The target is a DUF488 domain-containing protein from Wellingtonvirus.

Target sequence: MSTLRVYTIQMGKWRKAVDMGIPLLNITIKSGEAIFAPDWDFLMTYKDSAKGPEDEAAYTQAYAAKINRKLKEFPNKFSDIFNNSEIALACYCAEGKFCHRHLFVKVLKQLGTQLNIHVEYVGEIN

Starting minibinder: SSEAMKGMSVREKLDYLIENVPNFVENIMQSLITNAGETRDEMRERRARLSPAEAAEADFLEGFGEAIETGHAKEFLQ

Folding the sequences together gives this model.
């Protein structure tokens, strides 16, 4: 069974991934792979909210709905991720804040289970 | 089935699952939705481990990154 090791990183710290030799997957709306990023509408709804559990659930539902569509439309974009032995998922959110990069780690874990690939979340690069 | 996918590439396996397993993508996304509270708890735990200086740096870098993406970087740095 092959393994994909996944890190998360804040985009402003990108050089730390380079120094570690870990390929960076930029999952931001404008500068990155927009397929894996949130859409502006539900991102701004969350950013303008109280950011409580119900707001996080609503954000998660919206993100899941987007990724549902994108996985069906562009399955090769998702399968290509598994051609790596390790990868760092980058977005702007501060460490510890609720963020789609951590939701995407869970998407990769679920896909990996079905593809017989072990996905290990190693942690946030600081 | 795993027997039908023997010898397939990762891309071929994903295509096969999407085409042949009813609600494959929906079930993956439902698992994400069901476990949203776990994600929240994990993130809170990670935030609690940061020193005040680490948290301030992370918050600054977040604000700067958002300003860049919205075209407001100059205003943020004032």
């Amino acid at each position: 069974m092959s393994t994909l090791r996944v890190y998360t990183i804040q985009m402003g710290k990108w050089r730390k991934a380079v120094d570690m030799g870990i390929p960076l997957l930029n999952i931001t709306i404008k500068s990155g792979e927009a397929i894996f990023a949130p859409d502006w509408d539900f991102l701004m709804t969350y950013k303008d909210s109280a950011k409580g559990p119900e707001d996080e659930a609503a954000y998660t539902q919206a993100y899941a709905a987007k990724i549902n569509r994108k996985l069906k439309e562009f399955p090769n974009k998702f399968s290509d991720i598994f051609n790596n032995s390790e990868i760092a998922l980058a977005c702007y959110c501060a460490e510890g804040k609720f963020c789609h990069r951590h939701l995407f780690v869970k998407v990769l874990k679920q896909l990996g289970t079905q593809l017989n690939i072990h996905v290990e979340y190693v942690g946030e690069i600081n | 089935s795993s027997e039908a996918m023997k010898g397939m590439s990762v891309r071929e396996k994903l295509d096969y699952l999407i085409e042949n397993v009813p609600n494959f993508v929906e079930n993956i996304m439902q698992s994400l939705i069901t476990n949203a509270g776990e994600t929240r708890d994990e993130m809170r735990e990670r935030r609690a481990r940061l020193s005040p200086a680490e948290a301030a740096e992370a918050d600054f870098l977040e604000g700067f990154g958002e300003a860049i993406e919205t075209g407001h970087a100059k205003e943020f740095l004032q």

Every structure and binding outcome here is a computational prediction, and none is a measurement.

## Mutant 1

Q: In the starting binder, our initial template, V25 touches the target's N68, L71 and K72, I33 its Q61 and A64, and L61 its Q10, G12 and K13. Is predicted binding worse or better with V25->A + I33->F + L61->G?

A: Neither; it is about unchanged. A25 keeps the same partners, F33 adds the target's T60, and G61 barely reaches the target. These positions seem tolerant, though gains and losses could be cancelling.

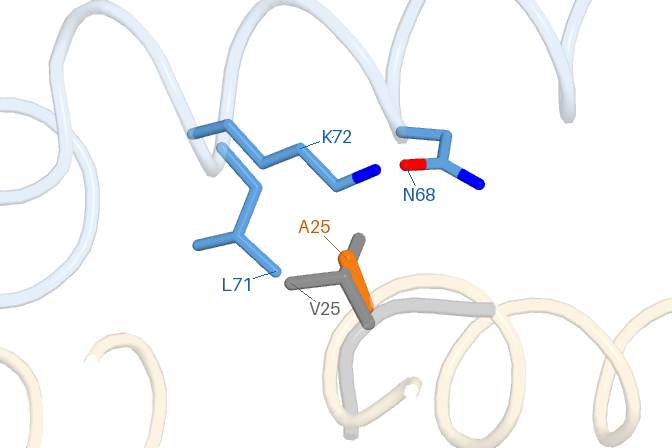
V25->A beside target N68, L71 and K72, with the old side chain gray, the new one orange and target residues blue. In every panel, a dashed line is a polar contact in that particular model; the text counts only contacts that most of the models share.

## Mutant 2

Q: Binder L14 rests on target L71, P75 and S79, E26 forms a salt bridge with target K72, and A58 meets target Q10 and A94. How would you characterise the predicted outcome of L14->H + E26->Q + A58->I?

A: Severely impaired binding. No reliable pose emerges, so there are no contacts to explain it. Polar histidine in a largely hydrophobic patch is a plausible culprit.

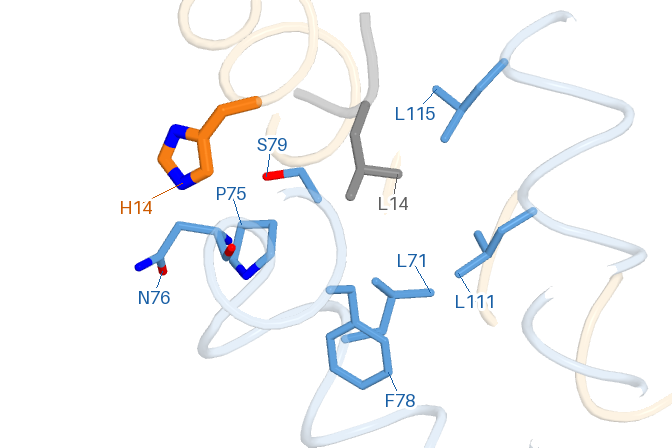
L14->H laid onto the template's pose, near target L71, P75, F78 and L111.

## Mutant 3

Q: Binder R46 leans on target Y121, and L50 on target E95. What happens to predicted binding if we introduce R46->N + L50->M?

A: It decreases. Neither new residue holds a stable contact, and the pose shifts. Asparagine may be too short to bridge the gap.

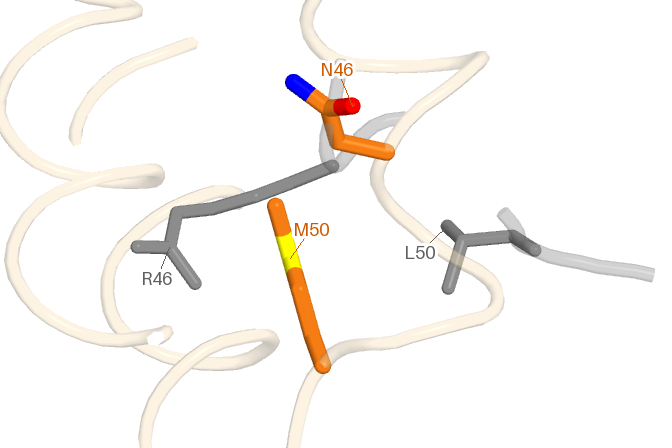
R46->N + L50->M, with the old binder laid onto the new pose and no target residue close enough to draw.

## Mutant 4

Q: Binder F24 covers target L111 and Q114, E57 grazes target K13, and L61 lies on target Q10, G12 and K13. Does modelled binding get worse or better with F24->L + E57->R + L61->F?

A: Much worse. L24 loses the target's L111, R57 finds no lasting partner, and F61 hardly touches the target. Reduced hydrophobic packing probably contributes.

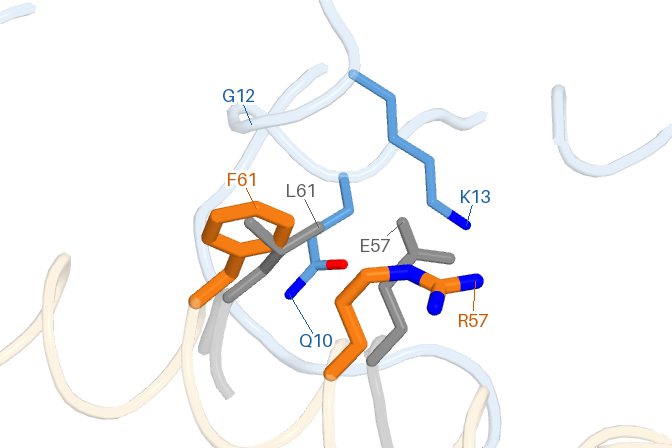
L61->F and E57->R near target Q10, G12 and K13.

## Mutant 5

Q: Binder V25 meets target N68, L71 and K72, L32 meets target A64, L103 and K106, and F60 has no stable contact. What outcome is predicted for V25->T + L32->A + F60->L?

A: Improved binding, and this mutant becomes the template. T25, similar to valine in shape, keeps the target's L71 and K72 and hydrogen-bonds to its N68. A32 sits against target K106 and V107, perhaps letting the helices fit more snugly, while L60 stays off the interface. The credit cannot be divided among them.

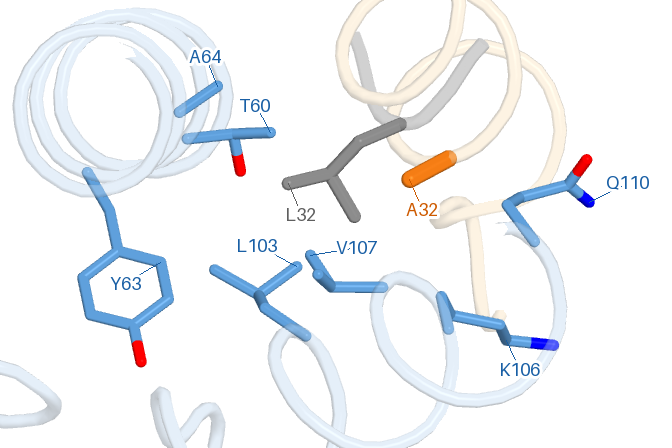
L32->A among target A64, L103, K106 and V107.

## Mutant 6

Q: Binder L14 sits against target L71, P75 and S79, and I33 now against target T60. Suppose we introduce L14->W + I33->S: what is binding expected to do?

A: It decreases sharply. W14 additionally reaches the target's F78, L111 and L115, but binder I18 loses its hold on target L71 and P75, and S33 makes only glancing contact. Tryptophan may wedge its neighbour away, so more contacts need not mean a better fit.

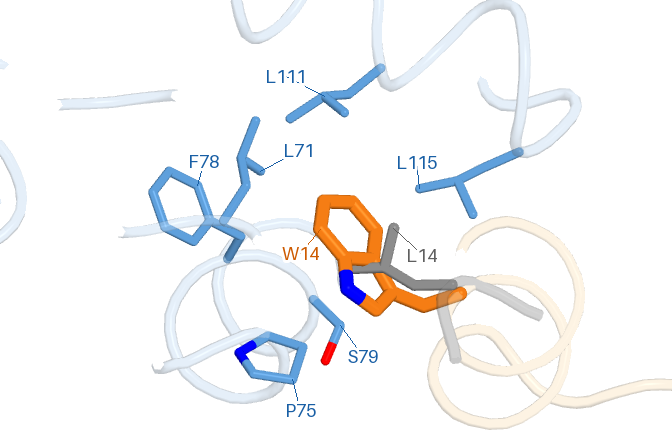
L14->W among target L71, P75, F78, S79, L111 and L115.

## Mutant 7

Q: Binder R40 forms a salt bridge with target E56 and a hydrogen bond to the target's K51 backbone, while A58 meets target Q10 and A94. Is predicted binding worse or better with R40->F + A58->I?

A: Neither. F40 trades its polar bonds for packing on target F98 and L103, which may compensate. I58 keeps its backbone hydrogen bond to target Q10 and adds target E95. Since A58->I is tolerated here, it is a less likely cause of mutant 2's collapse.

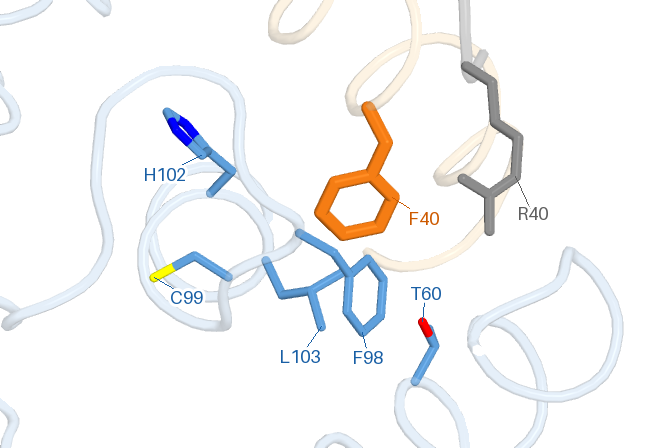
R40->F near target F98 and L103, with the old binder laid onto the new pose.

## Mutant 8

Q: Binder F24 covers target L111 and Q114, while E26 pairs with target K72 and touches target N68. How would you describe the computed outcome of F24->W + E26->I?

A: Essentially unchanged binding. W24 keeps both partners and hydrogen-bonds to target Q114. I26 loses the salt bridge but retains a backbone hydrogen bond to target N68. The bridge appears dispensable, or its loss is offset.

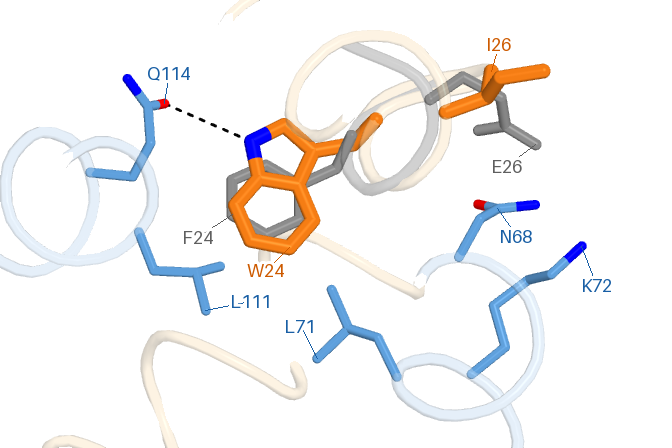
F24->W + E26->I beside target N68, K72, L111 and Q114.

## Mutant 9

Q: Binder V10 touches target S79, F82 and I117, while T39 has no steady partner in this template. What happens to predicted binding with V10->P + T39->I?

A: It increases, giving a new template. P10 keeps target F82 and I117, and sits at the start of a helix, where proline is usually comfortable. I39 nestles against target F98, H102, L103 and K106. Filling this partly hydrophobic patch is a likely benefit, though neither substitution is tested alone.

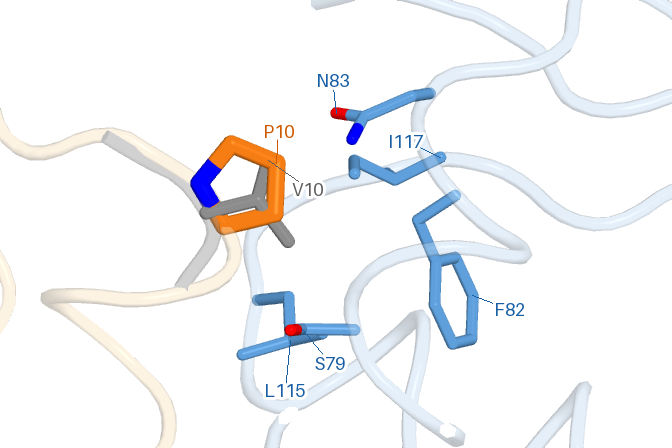
V10->P beside target S79, F82 and I117.

## Mutant 10

Q: Binder I28 contacts target Q110 and L111, M29 target A64, I67, N68 and V107, and A32 target K106 and V107. Is modelled binding worse or better with I28->V + M29->E + A32->L?

A: Worse. V28 loses target L111, and E29 hydrogen-bonds to target N68 but gives up I67 and V107. A charged side chain probably suits that greasy surface poorly. L32, now against target A64, L103 and V107, also restores the bulk removed in mutant 5.

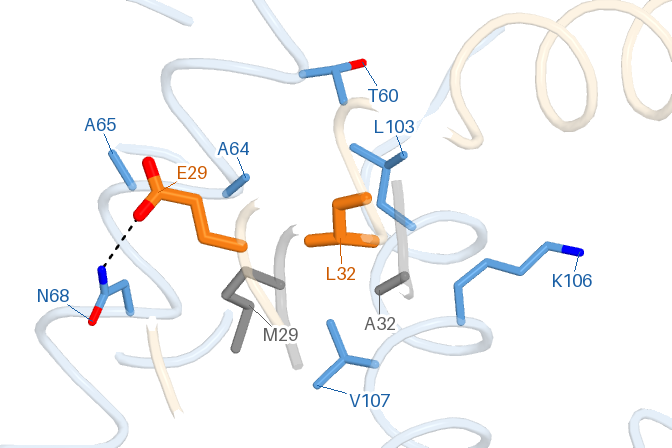
M29->E + A32->L near target A64, N68, L103 and V107.

## Mutant 11

Q: Binder K13 touches target L115 and hydrogen-bonds to its backbone, while A36 skims target T60, F98, L103 and K106. What is the predicted outcome of K13->Y + A36->T?

A: Impaired binding. Y13 still touches target L115 but lacks the hydrogen bond, and T36 presses on target T60. Binder R40 and R46 also lose hydrogen bonds, suggesting that the disturbance spreads.

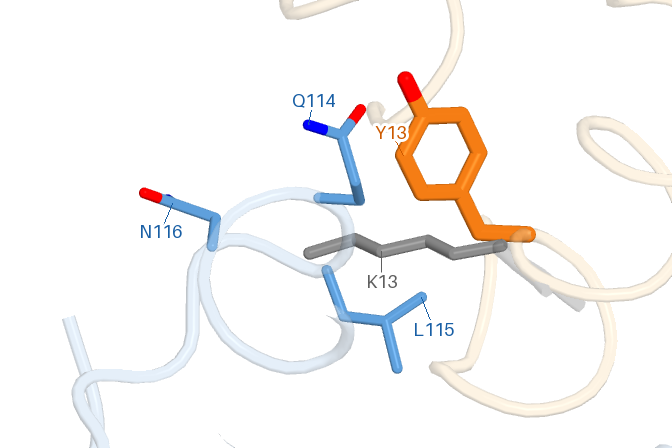
K13->Y beside target Q114, L115 and N116.

## Mutant 12

Q: Binder R44 brushes target G96, and E66 forms a salt bridge with target K47. If we introduce R44->N + E66->M, what is binding expected to do?

A: It stays put. N44 remains peripheral, and M66 lies against target W40 and K47, apparently an even trade of charge pairing for packing.

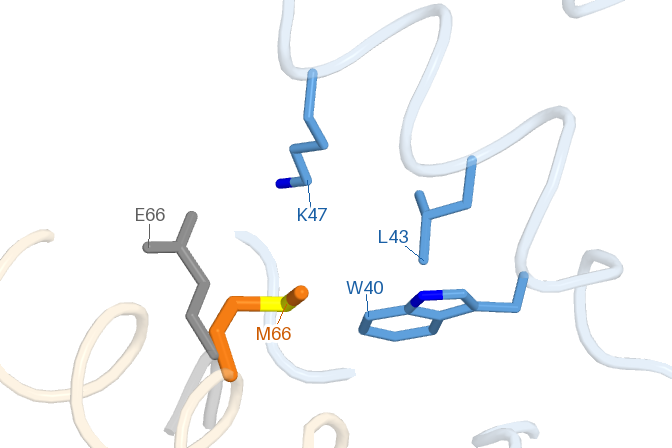
E66->M near target W40, L43 and K47.

## Mutant 13

Q: Binder R11 touches target N76, A32 target K106 and V107, and R40 target K51, P53 and E56. Is predicted binding worse or better with R11->A + A32->N + R40->M?

A: Far worse. A11 barely reaches the target, N32 hydrogen-bonds to the target's L103 backbone but leaves K106 and V107, and M40 touches target E56 and F98 without a salt bridge. Mutant 7 tolerates losing that bridge, so a larger, polar residue at binder position 32 is a reasonable suspect.

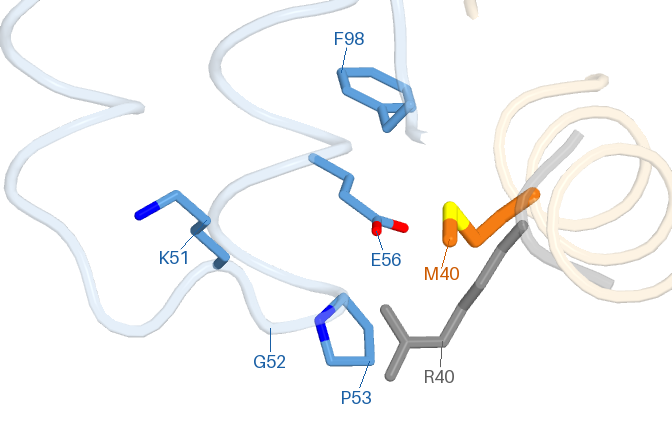
R40->M near target K51, P53, E56 and F98.

## Mutant 14

Q: Binder E26 bonds with target N68 and K72, L61 lies on target Q10, G12 and K13, and G71 grazes target K30. How would you characterise the modelled outcome of E26->L + L61->F + G71->W?

A: Impaired binding. L26 loses the salt bridge, F61 loses target Q10, and W71 finds no stable partner. Similar losses are tolerated in mutants 1 and 8, so they explain little. Phenylalanine may be too bulky at position 61, and replacing glycine could strain the binder's loop.

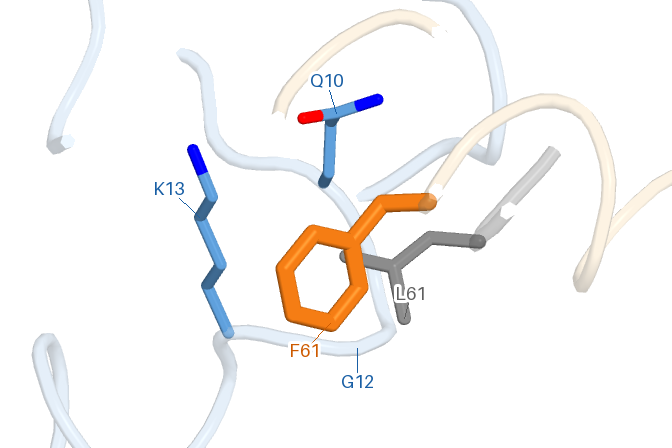
L61->F beside target Q10, G12 and K13.

## Mutant 15

Q: Binder R47 touches target G96 and hydrogen-bonds to the target's E95 backbone, while A58 meets target Q10 and A94. What happens to predicted binding with R47->Q + A58->L?

A: It decreases. L58 keeps alanine's contacts, but Q47 loses the hydrogen bond, and binder L50 leaves target E95. Arginine's reach probably helps secure this target loop.

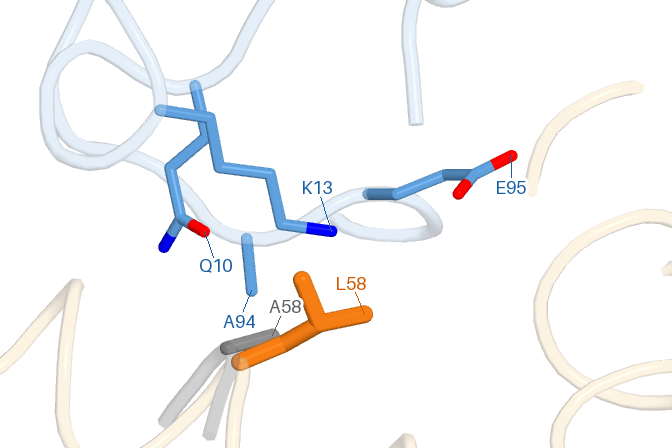
A58->L near target Q10, K13, A94 and E95.

## Mutant 16

Q: Binder I28 contacts target Q110 and L111, M43 target G96, K97 and H102, and R46 target E95 and Y121. Is computed binding worse or better with I28->V + M43->Q + R46->M?

A: Neither; it is about the same. V28 keeps its partners, which points to the other substitutions in mutant 10. Q43 adds hydrogen bonds to target H102 and the G96 backbone, perhaps offsetting the one to target Y121 that M46 gives up as it moves to target E124.

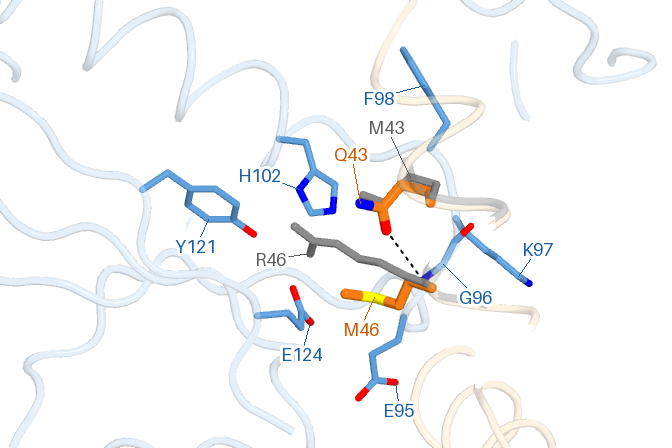
M43->Q + R46->M near target E95, G96, H102, Y121 and E124.

## Mutant 17

Q: Binder S31 touches target Q110, R44 brushes target G96, and I68 rests on target Y92. What outcome is predicted for S31->N + R44->K + I68->S?

A: Unchanged binding, or nearly so. N31 keeps target Q110, while K44 and S68 make no lasting contact. These positions seem to contribute little.

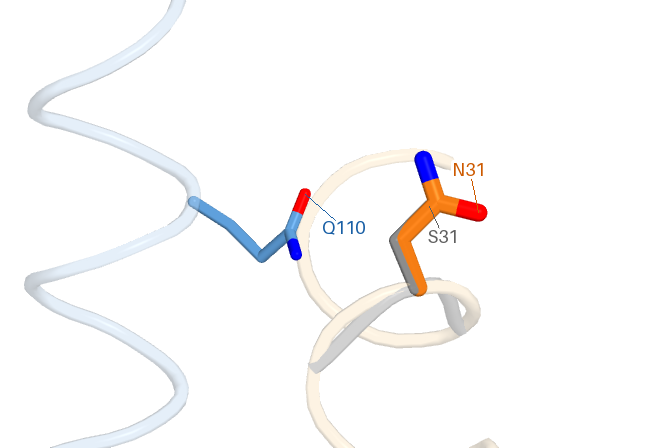
S31->N beside target Q110.

## What the predictions favor

The best design is mutant 9, which carries V10->P + V25->T + L32->A + T39->I + F60->L. It has a confidently modelled interface and is predicted to bind far better than the start.

Final sequence: SSEAMKGMSPREKLDYLIENVPNFTENIMQSAITNAGEIRDEMRERRARLSPAEAAEADLLEGFGEAIETGHAKEFLQ

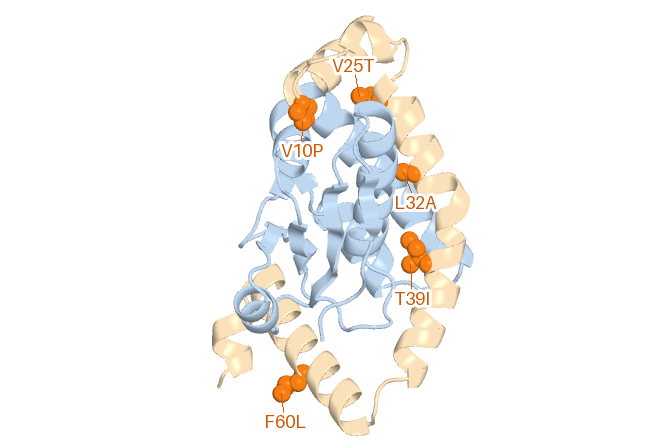
The final complex, with the target pale blue, the binder pale orange and side chains that differ from the start as orange spheres.

Substitutions always come in groups here, so each preference is an inference. The predictions favor a well-fitted hydrophobic core: binder L14 against target L71 and P75, an aromatic residue at 24 over target L111, M29 against target I67 and V107, and I39 against target F98 and L103. Binder position 32 appears to want something as small as alanine, and proline suits position 10.

Around that core, they favor hydrogen bonds from binder T25 to target N68, and from binder K13 and R47 to the target's backbone at L115 and E95. The salt bridges at binder positions 26, 40 and 66 look replaceable when other contacts compensate, and positions 31, 44 and 68 seem permissive.

The changes to avoid, on these predictions, are histidine or tryptophan at binder position 14, a charge at 29, larger side chains at 32, phenylalanine at 61, and shorter polar residues at 46 and 47.